# Editing a nanobody against a pyridoxal phosphate homeostasis protein

The target is the pyridoxal phosphate homeostasis protein from Silvanigrellales.

Target sequence: MSNEIEKNINNIKNKISFATQKYNRNPNEIELIVVSKFQSAEKVQSAYQAGVRHFGENYIQEWKEKISTLSHYFPEIKWHIIGNVQSNKTKYINSHIHCLQSMDKISLAKEIEKKAPLDSKLNVLVQLQIDKNDINKSGVTFEEAKQLCEFIAKSNKMQLQGFMGIGPLEIKDNQRRELYSHFVQESHKLWKEFSLNLNKTPVISLGMSSDFEIALECGSTMLRIGTAIFGERKKDVR

Starting nanobody, numbered sequentially along the chain: QVQLVESGGGLVQVGGSLRLSCVVSGSVIEPYYMGWYRQAPGKRREMVADIDSKDDTDYAGSVKGRFTISRDNAKKTSYLQMNNVKPEDTGVYYCRLDDDGDYWGQGTQVTVSS

Folding the sequences together gives this model.
């Protein structure tokens, strides 16, 4: 079980390393986020033992339950929240979160500023809409992002670290390059306007198992890889 | 081959009530999330209500106190009870399920008339 997770992690890291060489990227700028939604604390531990330090969780209540068993034994874990955060769950946003990547509305930012029990500023990525025609239409537009970035820049509890995007599932590679290049361009424009430290480059969280090579080609610095690492979840046979 | 089928939409008068259902067919892997979203003409799809794997619920501010989400795991069905409806509740309502796949229904139209 743990050997299979380690094998899968090594395979993904090798593919990332090959793509970074192919596209002349600095490997030190690329971070792998292992997506652990619906996975047990034991499987997270196995990935940690295989060298993973960055984990992504979609649902904040699930994440909170996992940290109750993991935080004392594995303090080096960098937790990312990468899915929708329900308004009534901002009380669970605490200093165990390394980064909230799914900031996509001003009302959530205001609720965090008001209620989140944070000891230091929370790292935040603003989620930008990549494809206007995607039926799911996640993220803010470029214009909406300006207001959101401005609020975060003035926040006592949050700091802007970059941008996140989720691409459409099935499009041709040339369309994907266009969308991803545009997303990266918009991200850098917002960074230039709203970053408090222009000597630092933004985190660009873009790319998943099926498209990370194009994401790297277009300038991604952070990849979100899930089931390819943990395998399929077993159906309950009750 | 998970499929979500919404039903219960239609015409309802301002101040009236309507109950939407979303039936899930196929095999679902627990734990999972279910949500209801809506899209008015010319607007983005917005979250209306959701229910997480622990049955905790959340609501958009515009519907809080008027709408209630629930589910019946034995029937693989989610419900959205819409009370005291307003004209701005008009739109297509979509059901969503996340169990490692991200599934959406095709939607059911709700039209609120004065």
């Amino acid at each position: 079980m743990s050997n299979e997770i380690e094998k899968n992690i090594n395979n993904i890291k090798n593919k990332i390393s090959f793509a970074t060489q192919k596209y002349n990227r600095n490997p030190n700028e690329i971070e792998l986020i292992v997506v652990s939604k619906f996975q047990s604390a034991e499987k997270v531990q196995s990935a940690y033992q295989a060298g993973v330090r960055h984990f992504g969780e979609n649902y904040i209540q699930e994440w909170k339950e996992k940290i109750s068993t993991l935080s004392h034994y594995f303090p080096e874990i960098k937790w990312h929240i990468i899915g929708n955060v329900q308004s009534n769950k901002t009380k669970y946003i605490n200093s165990h979160i390394h980064c909230l990547q799914s900031m996509d509305k001003i009302s959530l930012a205001k609720e965090i500023e008001k209620k989140a029990p944070l000891d230091s500023k929370l790292n935040v990525l603003v989620q930008l809409q990549i494809d206007k025609n995607d039926i799911n239409k996640s993220g803010v537009t470029f214009e909406e992002a300006k207001q959101l970035c401005e609020f975060i820049a003035k926040s006592n509890k949050m700091q802007l670290q970059g941008f996140m995007g989720i691409g459409p599932l099935e499009i041709k590679d040339n369309q994907r390059r266009e969308l991803y290049s545009h997303f990266v361009q918009e991200s850098h424009k917002l960074w230039k306007e709203f970053s408090l430290n222009l000597n630092k480059t933004p985190v660009i969280s873009l790319g998943m198992s099926s498209d990370f090579e194009i994401a790297l080609e277009c300038g991604s610095t952070m990849l979100r890889i899930g089931t390819a690492i943990f395998g399929e979840r077993k159906k309950d046979v009750r | 081959q998970v499929q979500l089928v919404e039903s219960g939409g239609g015409l309802v008068q301002v101040g009236g009530s309507l109950r939407l259902s979303c039936v899930v067919s196929g095999s679902v892997i627990e734990p999972y999330y279910m949500g209801w979203y809506r899209q008015a003409p010319g607007k983005r799809r917005e979250m209306v209500a959701d229910i997480d794997s622990k049955d905790d619920t959340d609501y958009a501010g515009s519907v809080k106190g008027r709408f209630t989400i629930s589910r019946d795991n034995a029937k693989k069905t989610s419900y959205l009870q819409m009370n005291n409806v307003k004209p701005e509740d008009t739109g297509v309502y979509y059901c969503r399920l996340d169990d490692d796949g991200d599934y959406w229904g095709q939607g059911t139209q709700v039209t609120v008339s004065s």

All structures and changes in binding described here are computed predictions, not measurements.

## CDR1 and the target's C-terminal tail

Round 1: What happens with I29Y and P31L in the binder's CDR1?

Result: The pair is predicted to be tolerated, with no clear change, and is not kept. I29 rests against target R233, while the larger Y29 hydrogen-bonds to that residue's backbone and extends along K234 and K235. However, L31 lacks the proline's contact with target F38, and binder D98 loses its salt bridge to target K37. Gains and losses may cancel.

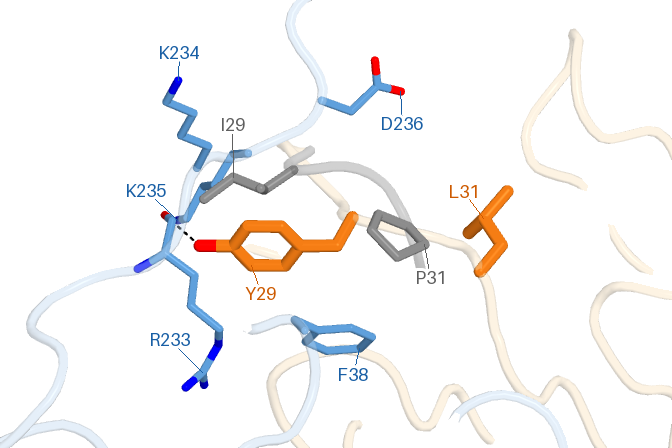
I29Y and P31L near target F38 and R233 to D236, with old side chains gray, new ones orange and target residues blue. Each close-up shows one of several predicted models, with close polar atoms joined by dashes; only those that persist from model to model count as bonds in the text.

Round 2: What if I29Y comes with G101H in CDR3?

Result: This combination is predicted to be advantageous and becomes the working design. Y29 hydrogen-bonds to target E232 and lies along E232 to K235, where its ring can cover the long, partly nonpolar side chains. Binder E30 gains a backbone hydrogen bond with target K234. Position 101 makes no lasting contact as glycine or histidine, so tyrosine is the likelier contributor, although neither edit is tested alone.

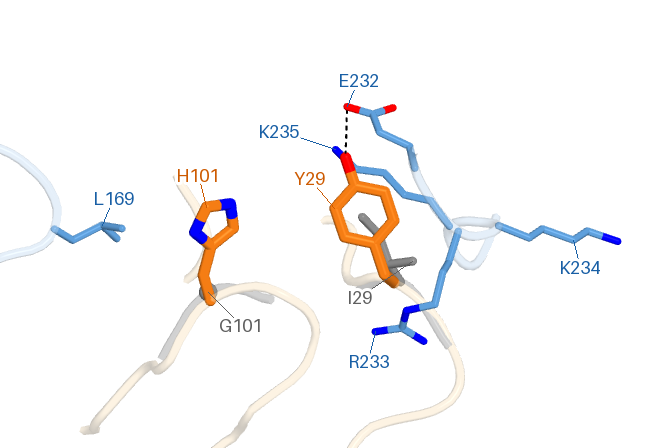
I29Y and G101H with target L169 and E232 to K235, the old binder overlaid on the new pose.

Round 3: How do P31S in CDR1 and D102Y in CDR3 fare?

Result: Together they are predicted to be damaging and are dropped. Y102 settles against target S138 and I166, whereas the aspartate only grazes K137. But S31 gives up the proline's packing on target F38 and its backbone hydrogen bond to R233, and binder E30 loses its backbone bonds to the tail. A more flexible CDR1 may cost more than the new ring adds.

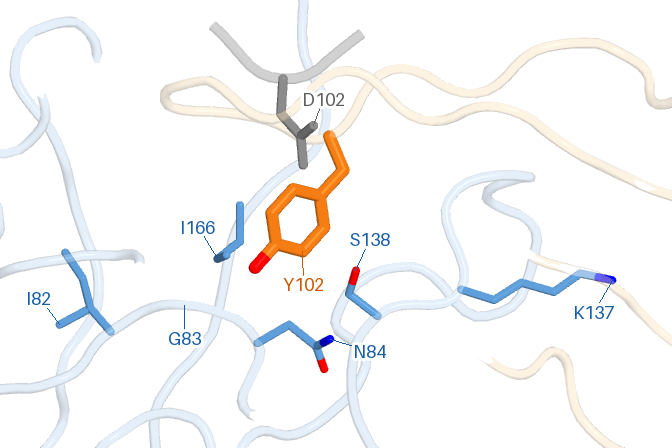
D102Y beside target I82 to N84, K137, S138 and I166.

Round 4: Does the basic tail suit two aspartates in CDR1, Y29D and E30D?

Result: The prediction is that these edits are damaging, so the working design stands. D29 forms a salt bridge with target R233 and touches F38, but no longer covers E232 to K235. D30 keeps none of the glutamate's contacts, and the binder shifts. Charge pairing apparently does not replace the lost packing and backbone bonds.

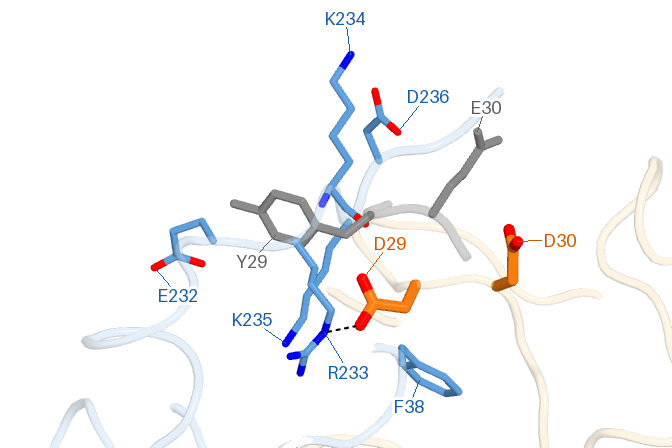
Y29D and E30D with target F38 and E232 to D236.

## Across the three CDRs

Round 5: What follows from Y29D and Y33F in CDR1, D52T in CDR2 and Y103E in CDR3?

Result: This set is predicted to be severely damaging and is discarded. Beforehand, Y29 lies along the target's tail and Y33 against target F38 and Y59, while D52 and Y103 contribute little contact. The variant cannot be placed reliably on the target, so its contacts are unknown and no single edit can be blamed.

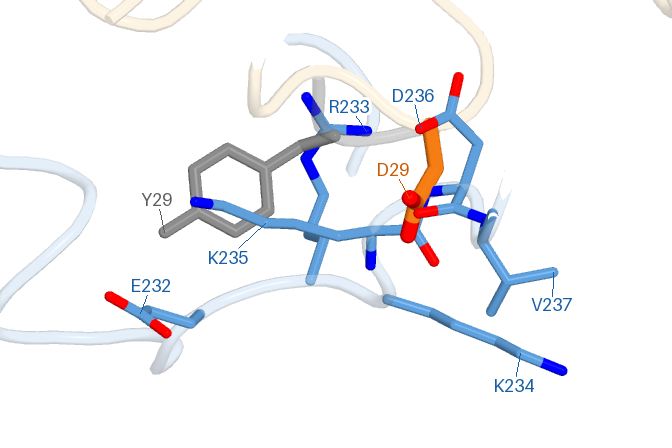
Y29D near target E232 to V237, the variant overlaid on the earlier pose.

Round 6: What about S27E in CDR1, D52S and D58L in CDR2, and D99E in CDR3?

Result: These four are also predicted to be severely damaging, and none is kept. No trustworthy pose emerges. In the working design, S27 and D52 only brush the target, and D99 bonds to target K37 through its backbone. D58 hydrogen-bonds to target N88 and forms a salt bridge with K89. Leucine's side chain can do neither, which is one possible cause.

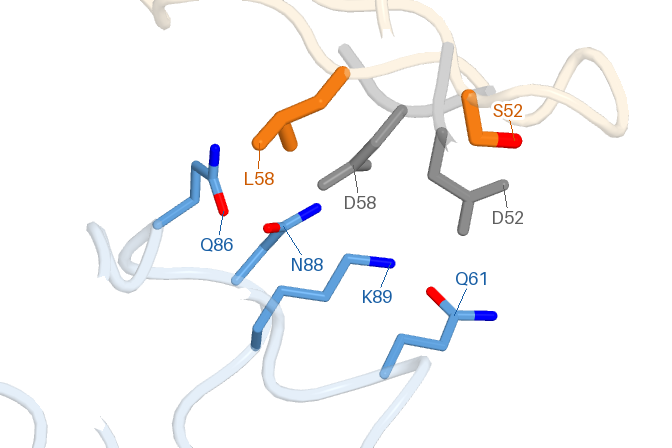
D58L and D52S with target Q61, Q86, N88 and K89.

Round 7: How does the binder respond to Y29D and Y32K in CDR1 with D98E and Y103T in CDR3?

Result: The group is predicted to be damaging and is set aside. D29 keeps only a glancing contact with target R233. K32 packs more closely on target F38 than the tyrosine does, but brings positive charge near R233. In a shifted pose, the longer E98 reaches target G83 and N84 and lacks the aspartate's salt bridge to K37. Position 103 stays clear of the target. Any of the first three edits could contribute.

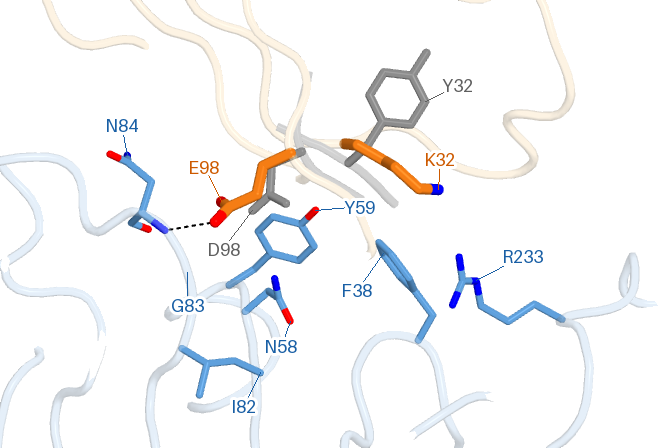
D98E and Y32K among target F38, Y59, G83, N84 and R233, the old binder overlaid on the new pose.

## CDR1 beside target F38 and Y59

Round 8: What do V28Q and Y33F do in CDR1?

Result: They are predicted to be damaging and are not carried forward. Q28 touches target K234 but loses the valine's backbone bond with D236. F33, lacking the hydroxyl, stays against target Y59 but trades F38 for N84 and Q86. The binder moves and E30 loses its backbone bonds to the tail, which either edit could cause.

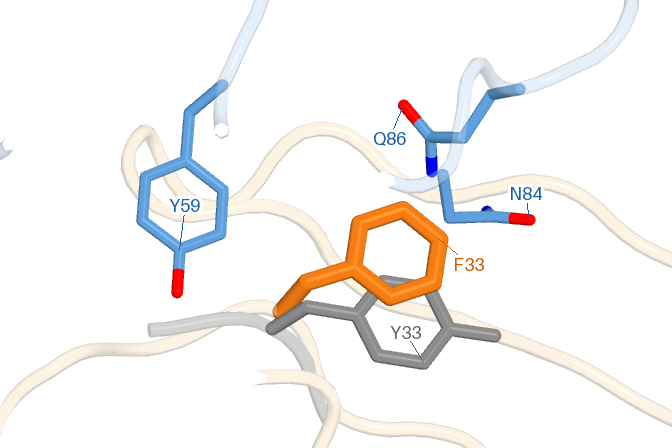
Y33F with target Y59, N84 and Q86, the old binder overlaid on the new pose.

Round 9: What is the effect of P31L alone?

Result: On its own, this edit is predicted to be damaging, so proline stays. Leucine retains neither the packing on target F38 nor the backbone bond to R233. The pose shifts, and binder E30 again loses its backbone bonds. Serine shows similar losses in round 3, suggesting that proline's rigid ring shapes CDR1 to meet the tail.

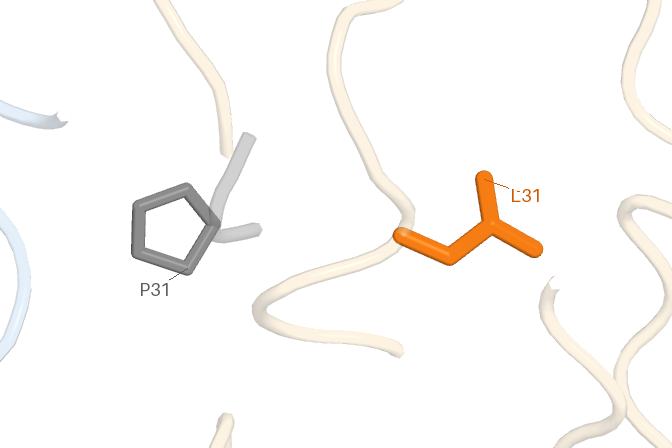
P31L, the old binder overlaid on the new pose, with no target residue near enough to draw.

Round 10: Can Y33I supply the packing at this CDR1 position?

Result: The edit is predicted to be severely damaging and is rejected. Y33 sits against the aromatic rings of target F38 and Y59, whereas I33 makes no lasting contact. Binder D58 also stops packing against target K89. A short, branched side chain probably cannot span this surface, so hydrophobicity alone seems insufficient.

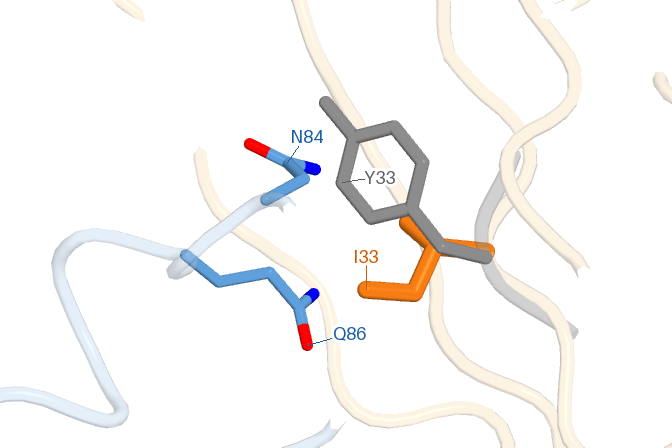
Y33I near target N84 and Q86, the old binder overlaid on the new pose.

## CDR2 beside target Y59 and Q61

Round 11: What does D52H do in CDR2?

Result: This single edit is predicted to be advantageous and joins the working design. The aspartate only skims target Q61, while histidine packs against both Q61 and Y59. Its flat, polar ring plausibly suits a site bordered by an amide and an aromatic group. In the binder's framework, R44 trades a hydrogen bond to target G139 for a backbone bond and salt bridge with D104, which may also help.

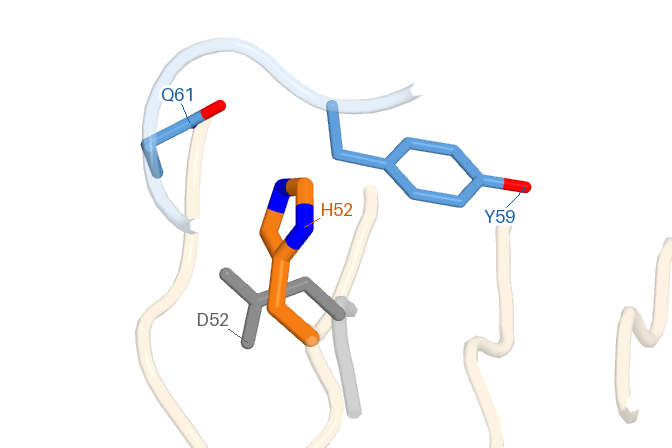
D52H beside target Y59 and Q61.

## The loops around target F38 and R233

Round 12: What comes of Y29G, Y32G and Y33F in CDR1 with D98L in CDR3?

Result: The combination is predicted to be severely damaging and is discarded. The glycines remove one ring lying along the target's tail and another just reaching target F38, and F33 alters a third beside F38 and Y59. Leucine cannot reproduce D98's salt bridge to target K37 or its side-chain polarity beside Y59. With no dependable pose, these possible causes cannot be separated.

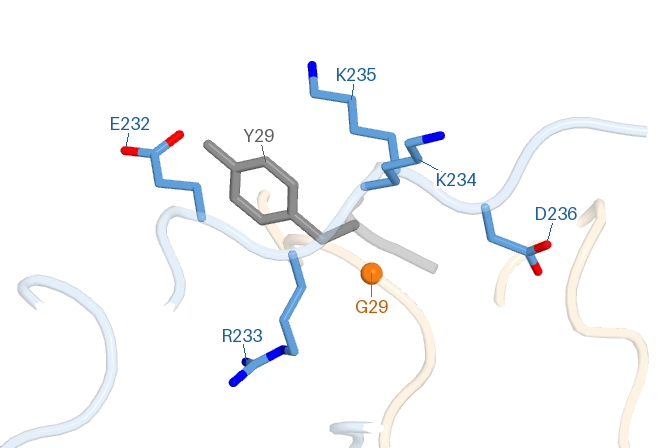
Y29G near target E232 to D236.

Round 13: What happens with Y32P in CDR1, S53A in CDR2, and D99A and D100E in CDR3?

Result: The set is predicted to be advantageous, and all four edits enter the working design. P32 nestles against target F38 and R233, where tyrosine only grazes F38. E100 keeps the aspartate's contact with target T227 and salt bridge to R233, and adds packing on E232 and R233 and a bond to the R233 backbone. A53 loses the serine's contact with target F38, and A99 loses a backbone bond to R233. As the pose shifts, binder Y29 swaps its bond with target E232 for one with R233. Closer enclosure of that arginine may explain the gain, but no edit is isolated.

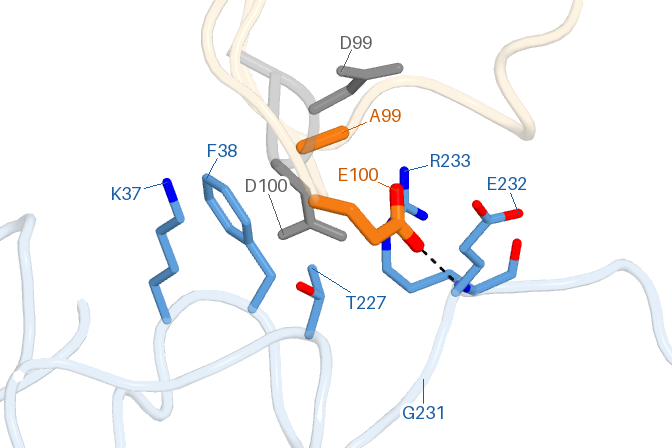
D100E and D99A among target K37, F38, T227 and G231 to R233.

Round 14: How do Y29D in CDR1 and A99Y in CDR3 fare?

Result: The pair is predicted to be damaging and is not adopted. Y99 leans on target R233, which alanine scarcely reaches, but D29 loses all of the tyrosine's contacts with R233 to K235. The binder shifts, and its E30 and P32 also let go of that arginine. Either the added acid or the bulky Y99 could be unsettling the site.

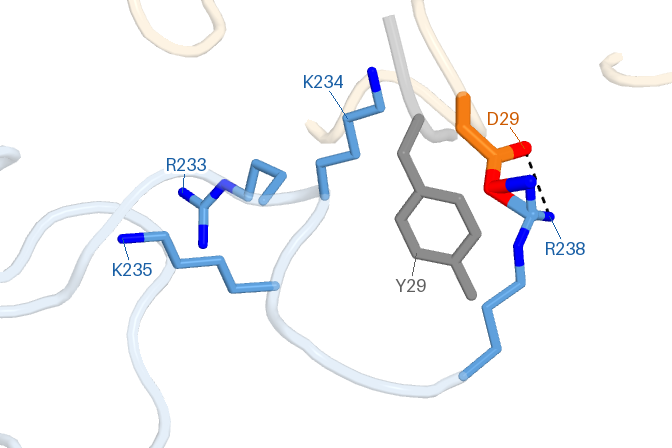
Y29D near target R233 to K235 and R238.

Round 15: What about Y29V in CDR1 with E100D in CDR3?

Result: These edits are predicted to be tolerated, with no clear change, and the working design stays. V29 loses the tyrosine's contacts with the target's tail. D100 retains the packing on target T227, E232 and R233 and the bond to the R233 backbone, but lacks the salt bridge and sits near the like-charged E232. The contacts do not explain why these losses cost so little.

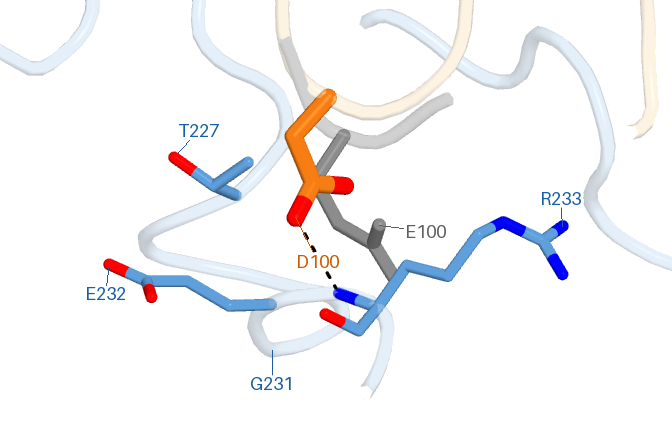
E100D with target T227 and G231 to R233.

## What this target wants from a binder

The best design is the one from round 13, carrying I29Y, Y32P, D52H, S53A, D99A, D100E and G101H. It is predicted to bind far better than the starting nanobody, with moderate confidence in the modelled interface.

Final sequence: QVQLVESGGGLVQVGGSLRLSCVVSGSVYEPPYMGWYRQAPGKRREMVADIHAKDDTDYAGSVKGRFTISRDNAKKTSYLQMNNVKPEDTGVYYCRLDAEHDYWGQGTQVTVSS

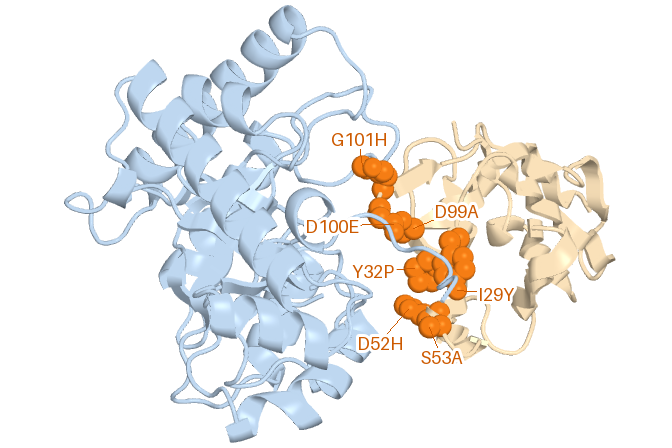
The final complex, with the target pale blue, the binder pale orange and side chains that differ from the start as orange spheres.

The predictions favor rings against target F38 and Y59. Single edits support tyrosine over isoleucine at binder position 33 and histidine over aspartate at 52. They also support proline over leucine at 31, perhaps for loop shape, since P31 is not among the final contacts.

Around target R233, the favored design supplies backbone hydrogen bonds from binder Y29 and E30, packing from P32 and a salt bridge from E100. Neither Y29 nor E100 appears essential, as valine and aspartate are tolerated there together.

The favored design also keeps complementary charges, pairing binder D98, D58 and R44 with target K37, K89 and D104, respectively. Framework R45 and W104 add packing against target I135 and N136.

The predictions argue against replacing binder P31 or Y33. They also suggest caution with aspartate at 29, despite the nearby basic tail, and with changes to D58 or D98. Every variant carrying one of those edits is predicted to bind less well, though always in company with other edits.